# A helical minibinder against a tick YqaJ domain protein

The starting design was a 64-residue minibinder that laid two helices against a largely helical surface of its target, the YqaJ viral recombinase domain-containing protein of Haemaphysalis longicornis. The target sequence shown may be a single domain of that protein.

Target: MHGLLEIKCPYSQKGKSVSQIAEPFYMVKDHQGIFKLDRSHDYYFQVLGQMALAGLSWTDFAVFSDQFMIVERIRFCEQDWAVERPKLDNFFFSVLLPYLAKKCDKRGNAEFASQEKHTLCCKFTLQAQRCQIGT

Starting design: MTREEIREAIEEIEELMDDIKDLIDELKNDDDIDPAEKANNLRLLRITYGMFEVIVEMLKQELQ

Predicted structure:
Amino acid sequence: MHGLLEIKCPYSQKGKSVSQIAEPFYMVKDHQGIFKLDRSHDYYFQVLGQMALAGLSWTDFAVFSDQFMIVERIRFCEQDWAVERPKLDNFFFSVLLPYLAKKCDKRGNAEFASQEKHTLCCKFTLQAQRCQIGT
Amino acid sequence: MTREEIREAIEEIEELMDDIKDLIDELKNDDDIDPAEKANNLRLLRITYGMFEVIVEMLKQELQ
């Protein structure tokens, strides 16, 4: 059984103890005073998507600095992913694939570029499904 | 997948990740796009980049 590990080394907090952490920061105290990754921060959605692709149920999000280390085990939230996934799917097909087609056209082969993008899309889908099944 | 197919997939995905980095840089420097749309696109690109990093990491583990 495996989870993911994500390590951040924020230079902005160098030399500070945990009590001296400067705000704003992506680690925020909950109502019990425990540091948690801010669920509105881009880092949360990054690890959420990583867990979904890997088919894993948790990520240890570690913040490491010279004077402190904070680790939160972030569990995969299906509700949050159900909201985020349609945005990523739409973005992928509406923005990213057209951009990649233009990059392949600059390399001088539009017909191969369209074939390559279809192949990459299929590979991406198969790898995501394989990883979810294999874990 | 054969080991050679895994290496090819890694190469292709890493090239895609480089293209995503280029797009991030282009968007960051684009002052004509609506700021809310720009921020949303950058957020989604960074999420997508991180997801491809996981795929590459998993493929590299299969080569061990």

Helix 1 of the binder ran along the target's L96, Y99 and L100, pairing acidic side chains with its K103, R107 and K123. Helix 2 covered the target's L88 and F91, then continued across Q46, Q50 and L53. All the structures and effects we'll discuss came from computer prediction, and none was confirmed by experiment.

## Along helix 1

We begin with L23A, at a binder leucine that rested against the target's Y99. Relative to the starting design, the change was computed to be neutral, and it was not kept. Alanine still reached Y99, which suggested that the rest of the leucine added little.

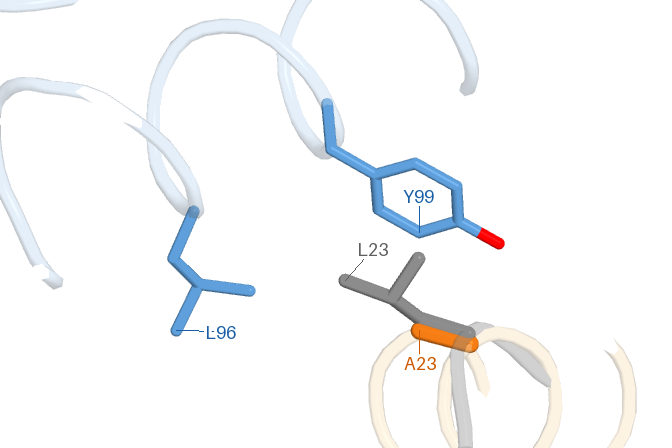
L23A near the target's L96 and Y99, with the old side chain in gray, the new one in orange and target residues in blue. In every panel, a dashed line is a polar contact in that particular model; only those that persist from model to model count as bonds in the text.

E12D shortened a binder glutamate that formed a salt bridge with the target's K123. This mutant was expected to bind about as well, so it was set aside. Aspartate gave up the bridge, touched the target's L120 and sat near the like-charged E116. Apparently that bridge was dispensable.

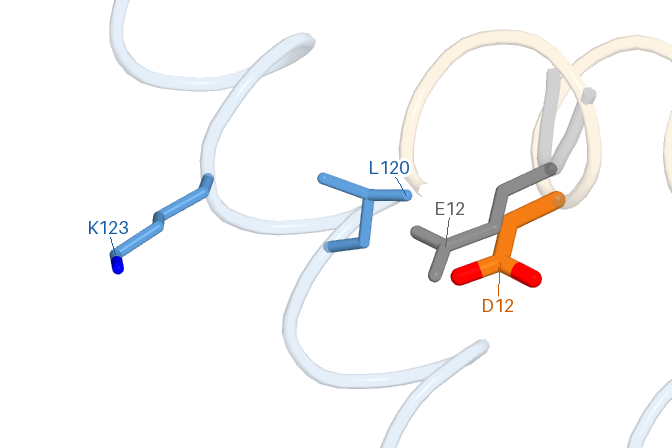
E12D beside the target's L120 and K123.

E15Q removed the charge from another binder glutamate, this one paired with the target's R107. The change was expected to help, and the mutant became our working design, the reference for what followed. Glutamine packed against R107 without a salt bridge, and the binder's D19 lost its bridge to the target's K103. Those contacts did not explain the gain, though easing repulsion among the binder's crowded acids may have contributed.

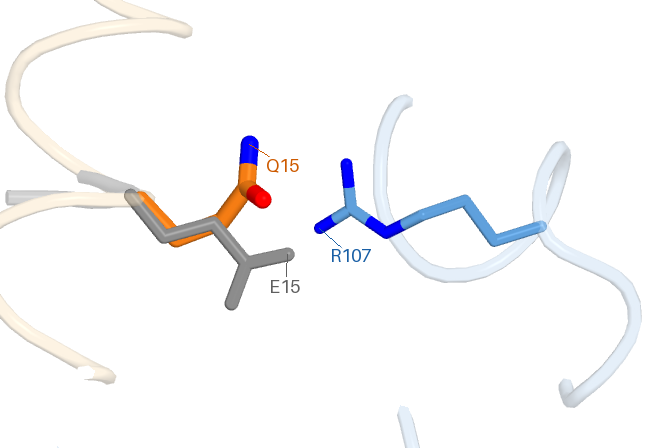
E15Q next to the target's R107.

## Around the target's F91

On helix 2, L44T replaced a leucine lying against the target's L88 and F91. The result was expected to be a weaker binder and was dropped. Threonine touched F91 but no longer L88, probably because its short, branched side chain could not span both.

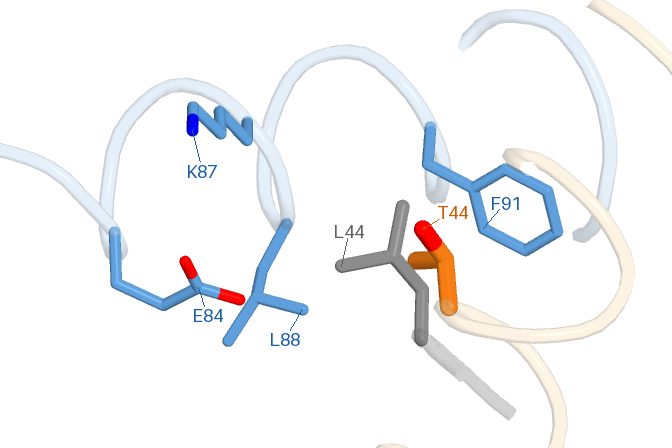
L44T among the target's E84, K87, L88 and F91.

Nearby, the binder's N41 also leaned on the target's F91. N41Y was computed to make no real difference and was not adopted. Tyrosine kept the same partner. Helix 2 gained some packing elsewhere while the binder's E26 let go of the target's Y99, and these shifts may have offset each other.

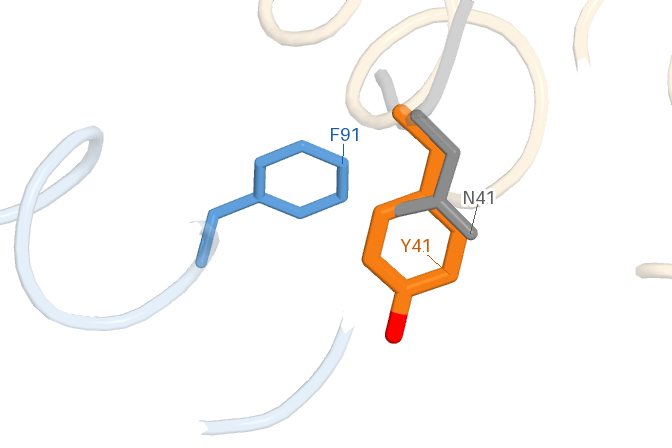
N41Y alongside the target's F91.

## The basic patch and the far end of helix 2

D19E lengthened a binder aspartate that packed against the target's L100 and K103 and formed a salt bridge with R107. It was computed to be unfavorable, so the aspartate stayed. Glutamate only grazed L100 and K103 and made no bridge, while the binder's D22 and E26 lost their links to the target's K103 and Y99. The charge was unchanged, so side-chain length seemed to matter.

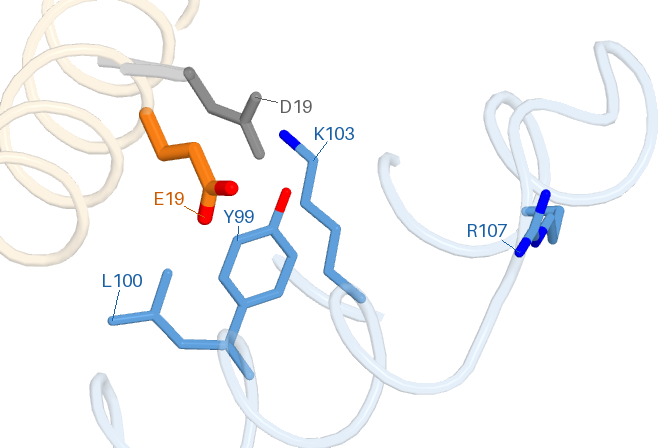
D19E with the target's Y99, L100, K103 and R107.

V54A trimmed a binder valine that touched the target's Q50 and A54. This change was expected to hurt, and valine was retained. The new alanine reached only Q50, presumably leaving a small hydrophobic space unfilled.

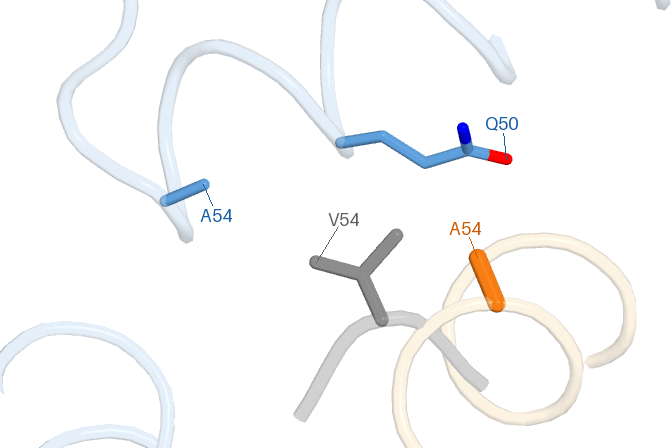
V54A opposite the target's Q50 and A54.

Back on helix 1, D19F put an aromatic ring in place of the aspartate that met the target's L100, K103 and R107. The mutant was expected to be a much weaker binder and was discarded. Phenylalanine contacted only L100, and the salt bridges from the binder's D22 and R43 to the target's K103 and E84 also disappeared. Taken with D19E, this suggested that the site suited a short acid.

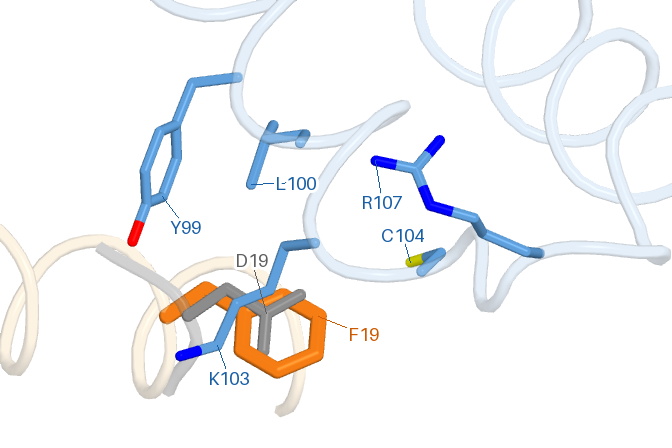
D19F amid the target's Y99, L100, K103, C104 and R107.

## Beside the target's Y99, F124 and Q50

L23Y returned to the binder leucine resting on the target's Y99. The change was computed to be favorable and joined E15Q in the working design. Tyrosine packed against the target's V95, L96 and Y99, and made a backbone-mediated hydrogen bond with Y99. Since alanine had been neutral here, the gain likely came from reaching surface that neither smaller residue covered.

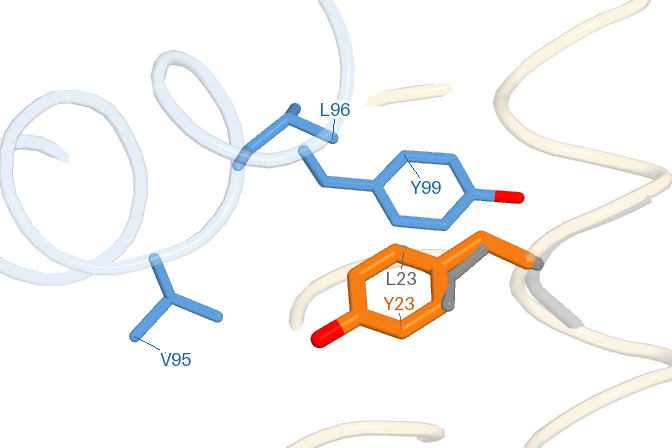
L23Y against the target's V95, L96 and Y99.

The binder's F52 had touched the target's F124 at the start but by now had no consistent partner. F52I was expected neither to help nor to hurt, and was left out. Isoleucine found no lasting contact either, and the binder shifted its placement. The position seemed to contribute little directly.

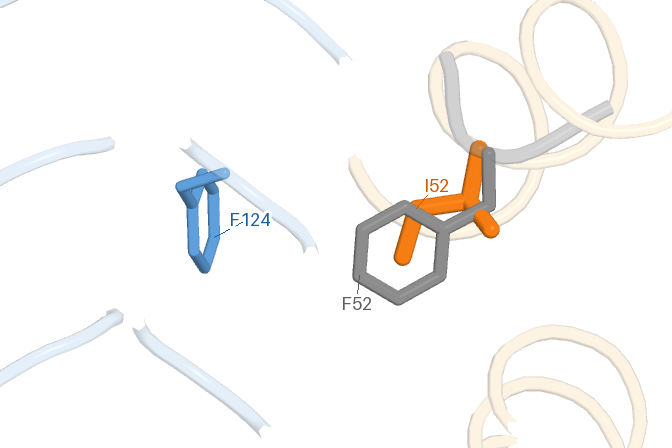
F52I near the target's F124.

G50A added a methyl group to a binder glycine that had a backbone hydrogen bond with the target's Q50. This mutant was expected to be a stronger binder, and it took over as the working design. Alanine preserved the hydrogen bond and packed against the target's Q46 and Q50, while the binder's M51 gained contact with the target's W81. The methyl probably filled a gap, and alanine also tends to steady a helix better than glycine.

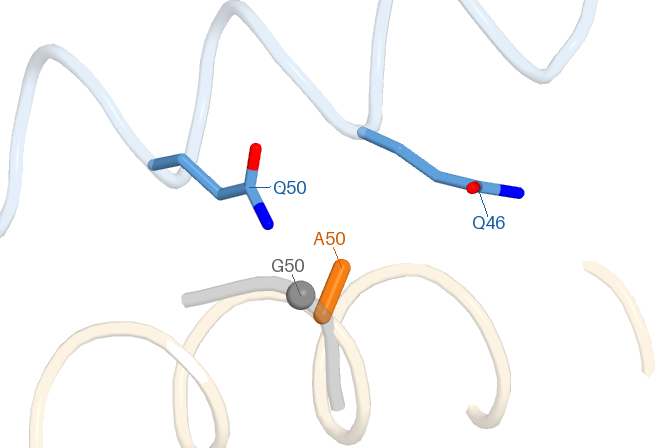
G50A facing the target's Q46 and Q50.

## The hydrophobic patch and its surroundings

L44N placed a polar amide where the binder's leucine met the target's L88 and F91. The computed effect was negligible, and leucine remained. Unlike threonine, asparagine held on to both partners. It branches at the same point as leucine, so shape may have counted for more than hydrophobicity here.

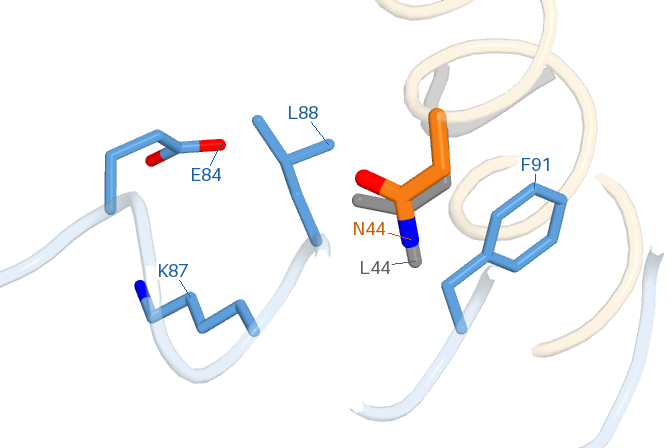
L44N with the target's E84, K87, L88 and F91.

I13T altered a binder isoleucine with no persistent target contact. Binding was expected to stay much the same, and the change was not carried forward. Threonine made no steady contact either, consistent with a position outside the interface.

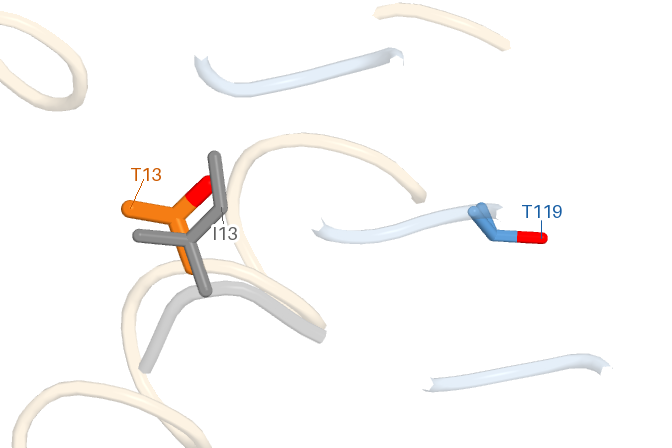
I13T in the vicinity of the target's T119.

L45Y enlarged a binder leucine that packed against the target's F91. It was computed to be strongly unfavorable and was rejected. Tyrosine touched the target's V95 instead, and the binder's T48 and Q15 lost contact with the target's L96 and R107. The ring was probably too bulky for this spot and disturbed how both helices sat.

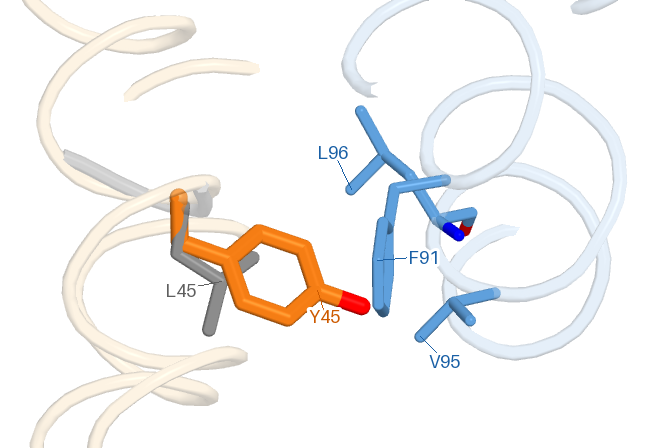
L45Y beside the target's F91, V95 and L96.

## The charged edges

The binder's R43 formed salt bridges with the target's D42 and E84, packed on F45 and lay near the like-charged K87. With R43K, predicted binding was essentially unchanged, so arginine stayed. Lysine kept the E84 bridge and packed against D42 and F45. Either long, positive side chain seemed adequate.

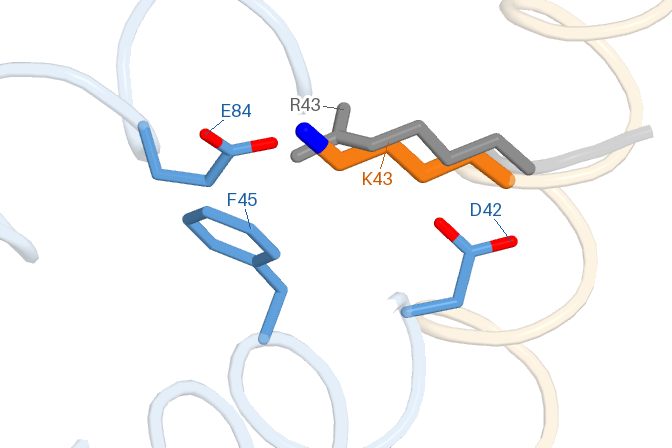
R43K among the target's D42, F45 and E84.

E12D then came up again, in a working design where the binder's glutamate only brushed the target's F112. Once more it was computed to be neutral and was not kept. Aspartate had no regular partner, as might be expected at the fringe of the interface.

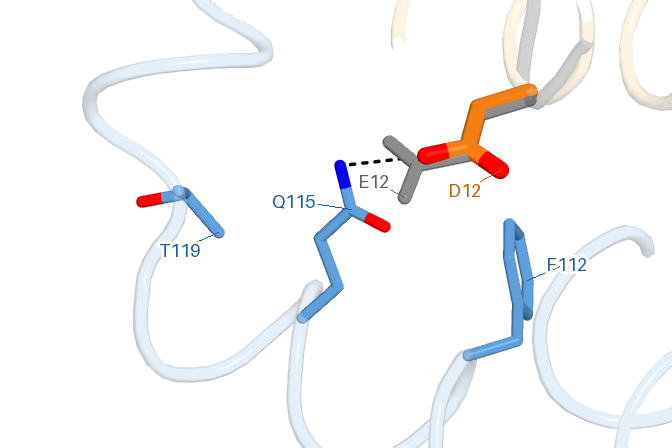
E12D near the target's F112, Q115 and T119.

Q15Y exchanged the binder glutamine lying against the target's R107 for an aromatic residue. The mutant was expected to be neither a stronger nor a weaker binder, and glutamine was retained. Tyrosine also packed on R107, although the binder's Y23 lost its hydrogen bond with the target's Y99. Both uncharged side chains apparently suited position 15.

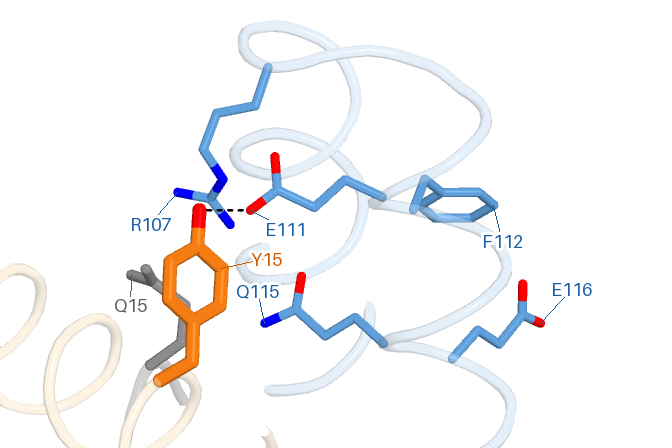
Q15Y with the target's R107, E111, F112, Q115 and E116.

## The interface as a whole

The best design overall combined E15Q, L23Y and G50A. It was expected to be a much stronger binder than the starting design, and its interface was predicted with confidence.

Final design: MTREEIREAIEEIEQLMDDIKDYIDELKNDDDIDPAEKANNLRLLRITYAMFEVIVEMLKQELQ

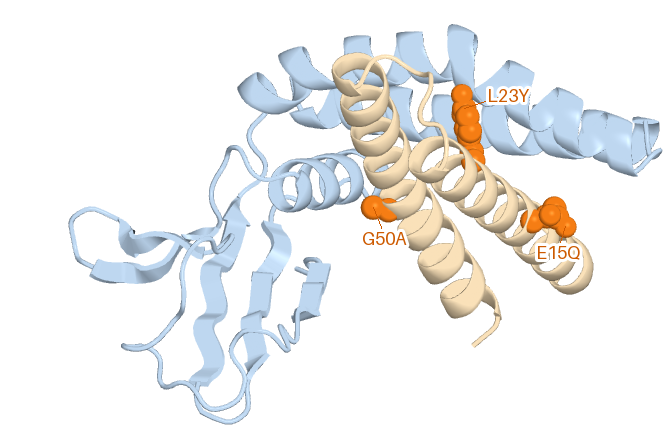
The whole final complex, with the target in pale blue, the binder in pale orange and the side chains that differ from the start as orange spheres.

So what did this target want from a binder? On helix 1, the predictions favored a short acid at position 19, against the target's L100, K103 and R107, an uncharged residue at 15, and tyrosine at 23 to cover the target's V95 and Y99.

On helix 2, they favored leucine at 45 against the target's F91, a leucine-shaped residue at 44 spanning L88 and F91, alanine at 50 against Q46 and Q50, and valine over alanine at 54. Arginine or lysine served at 43, opposite the target's D42 and E84. Binder positions 12, 13, 41 and 52 tolerated the changes tried, while other contact residues, including L16, I20, I47 and M51, went untested.

The predictions argued against a longer or aromatic side chain at 19, threonine at 44, tyrosine at 45 and trimming 54. Overall, they favored adding bulk where there seemed to be room, at 23 and 50, while preserving the close fit at 19 and 45.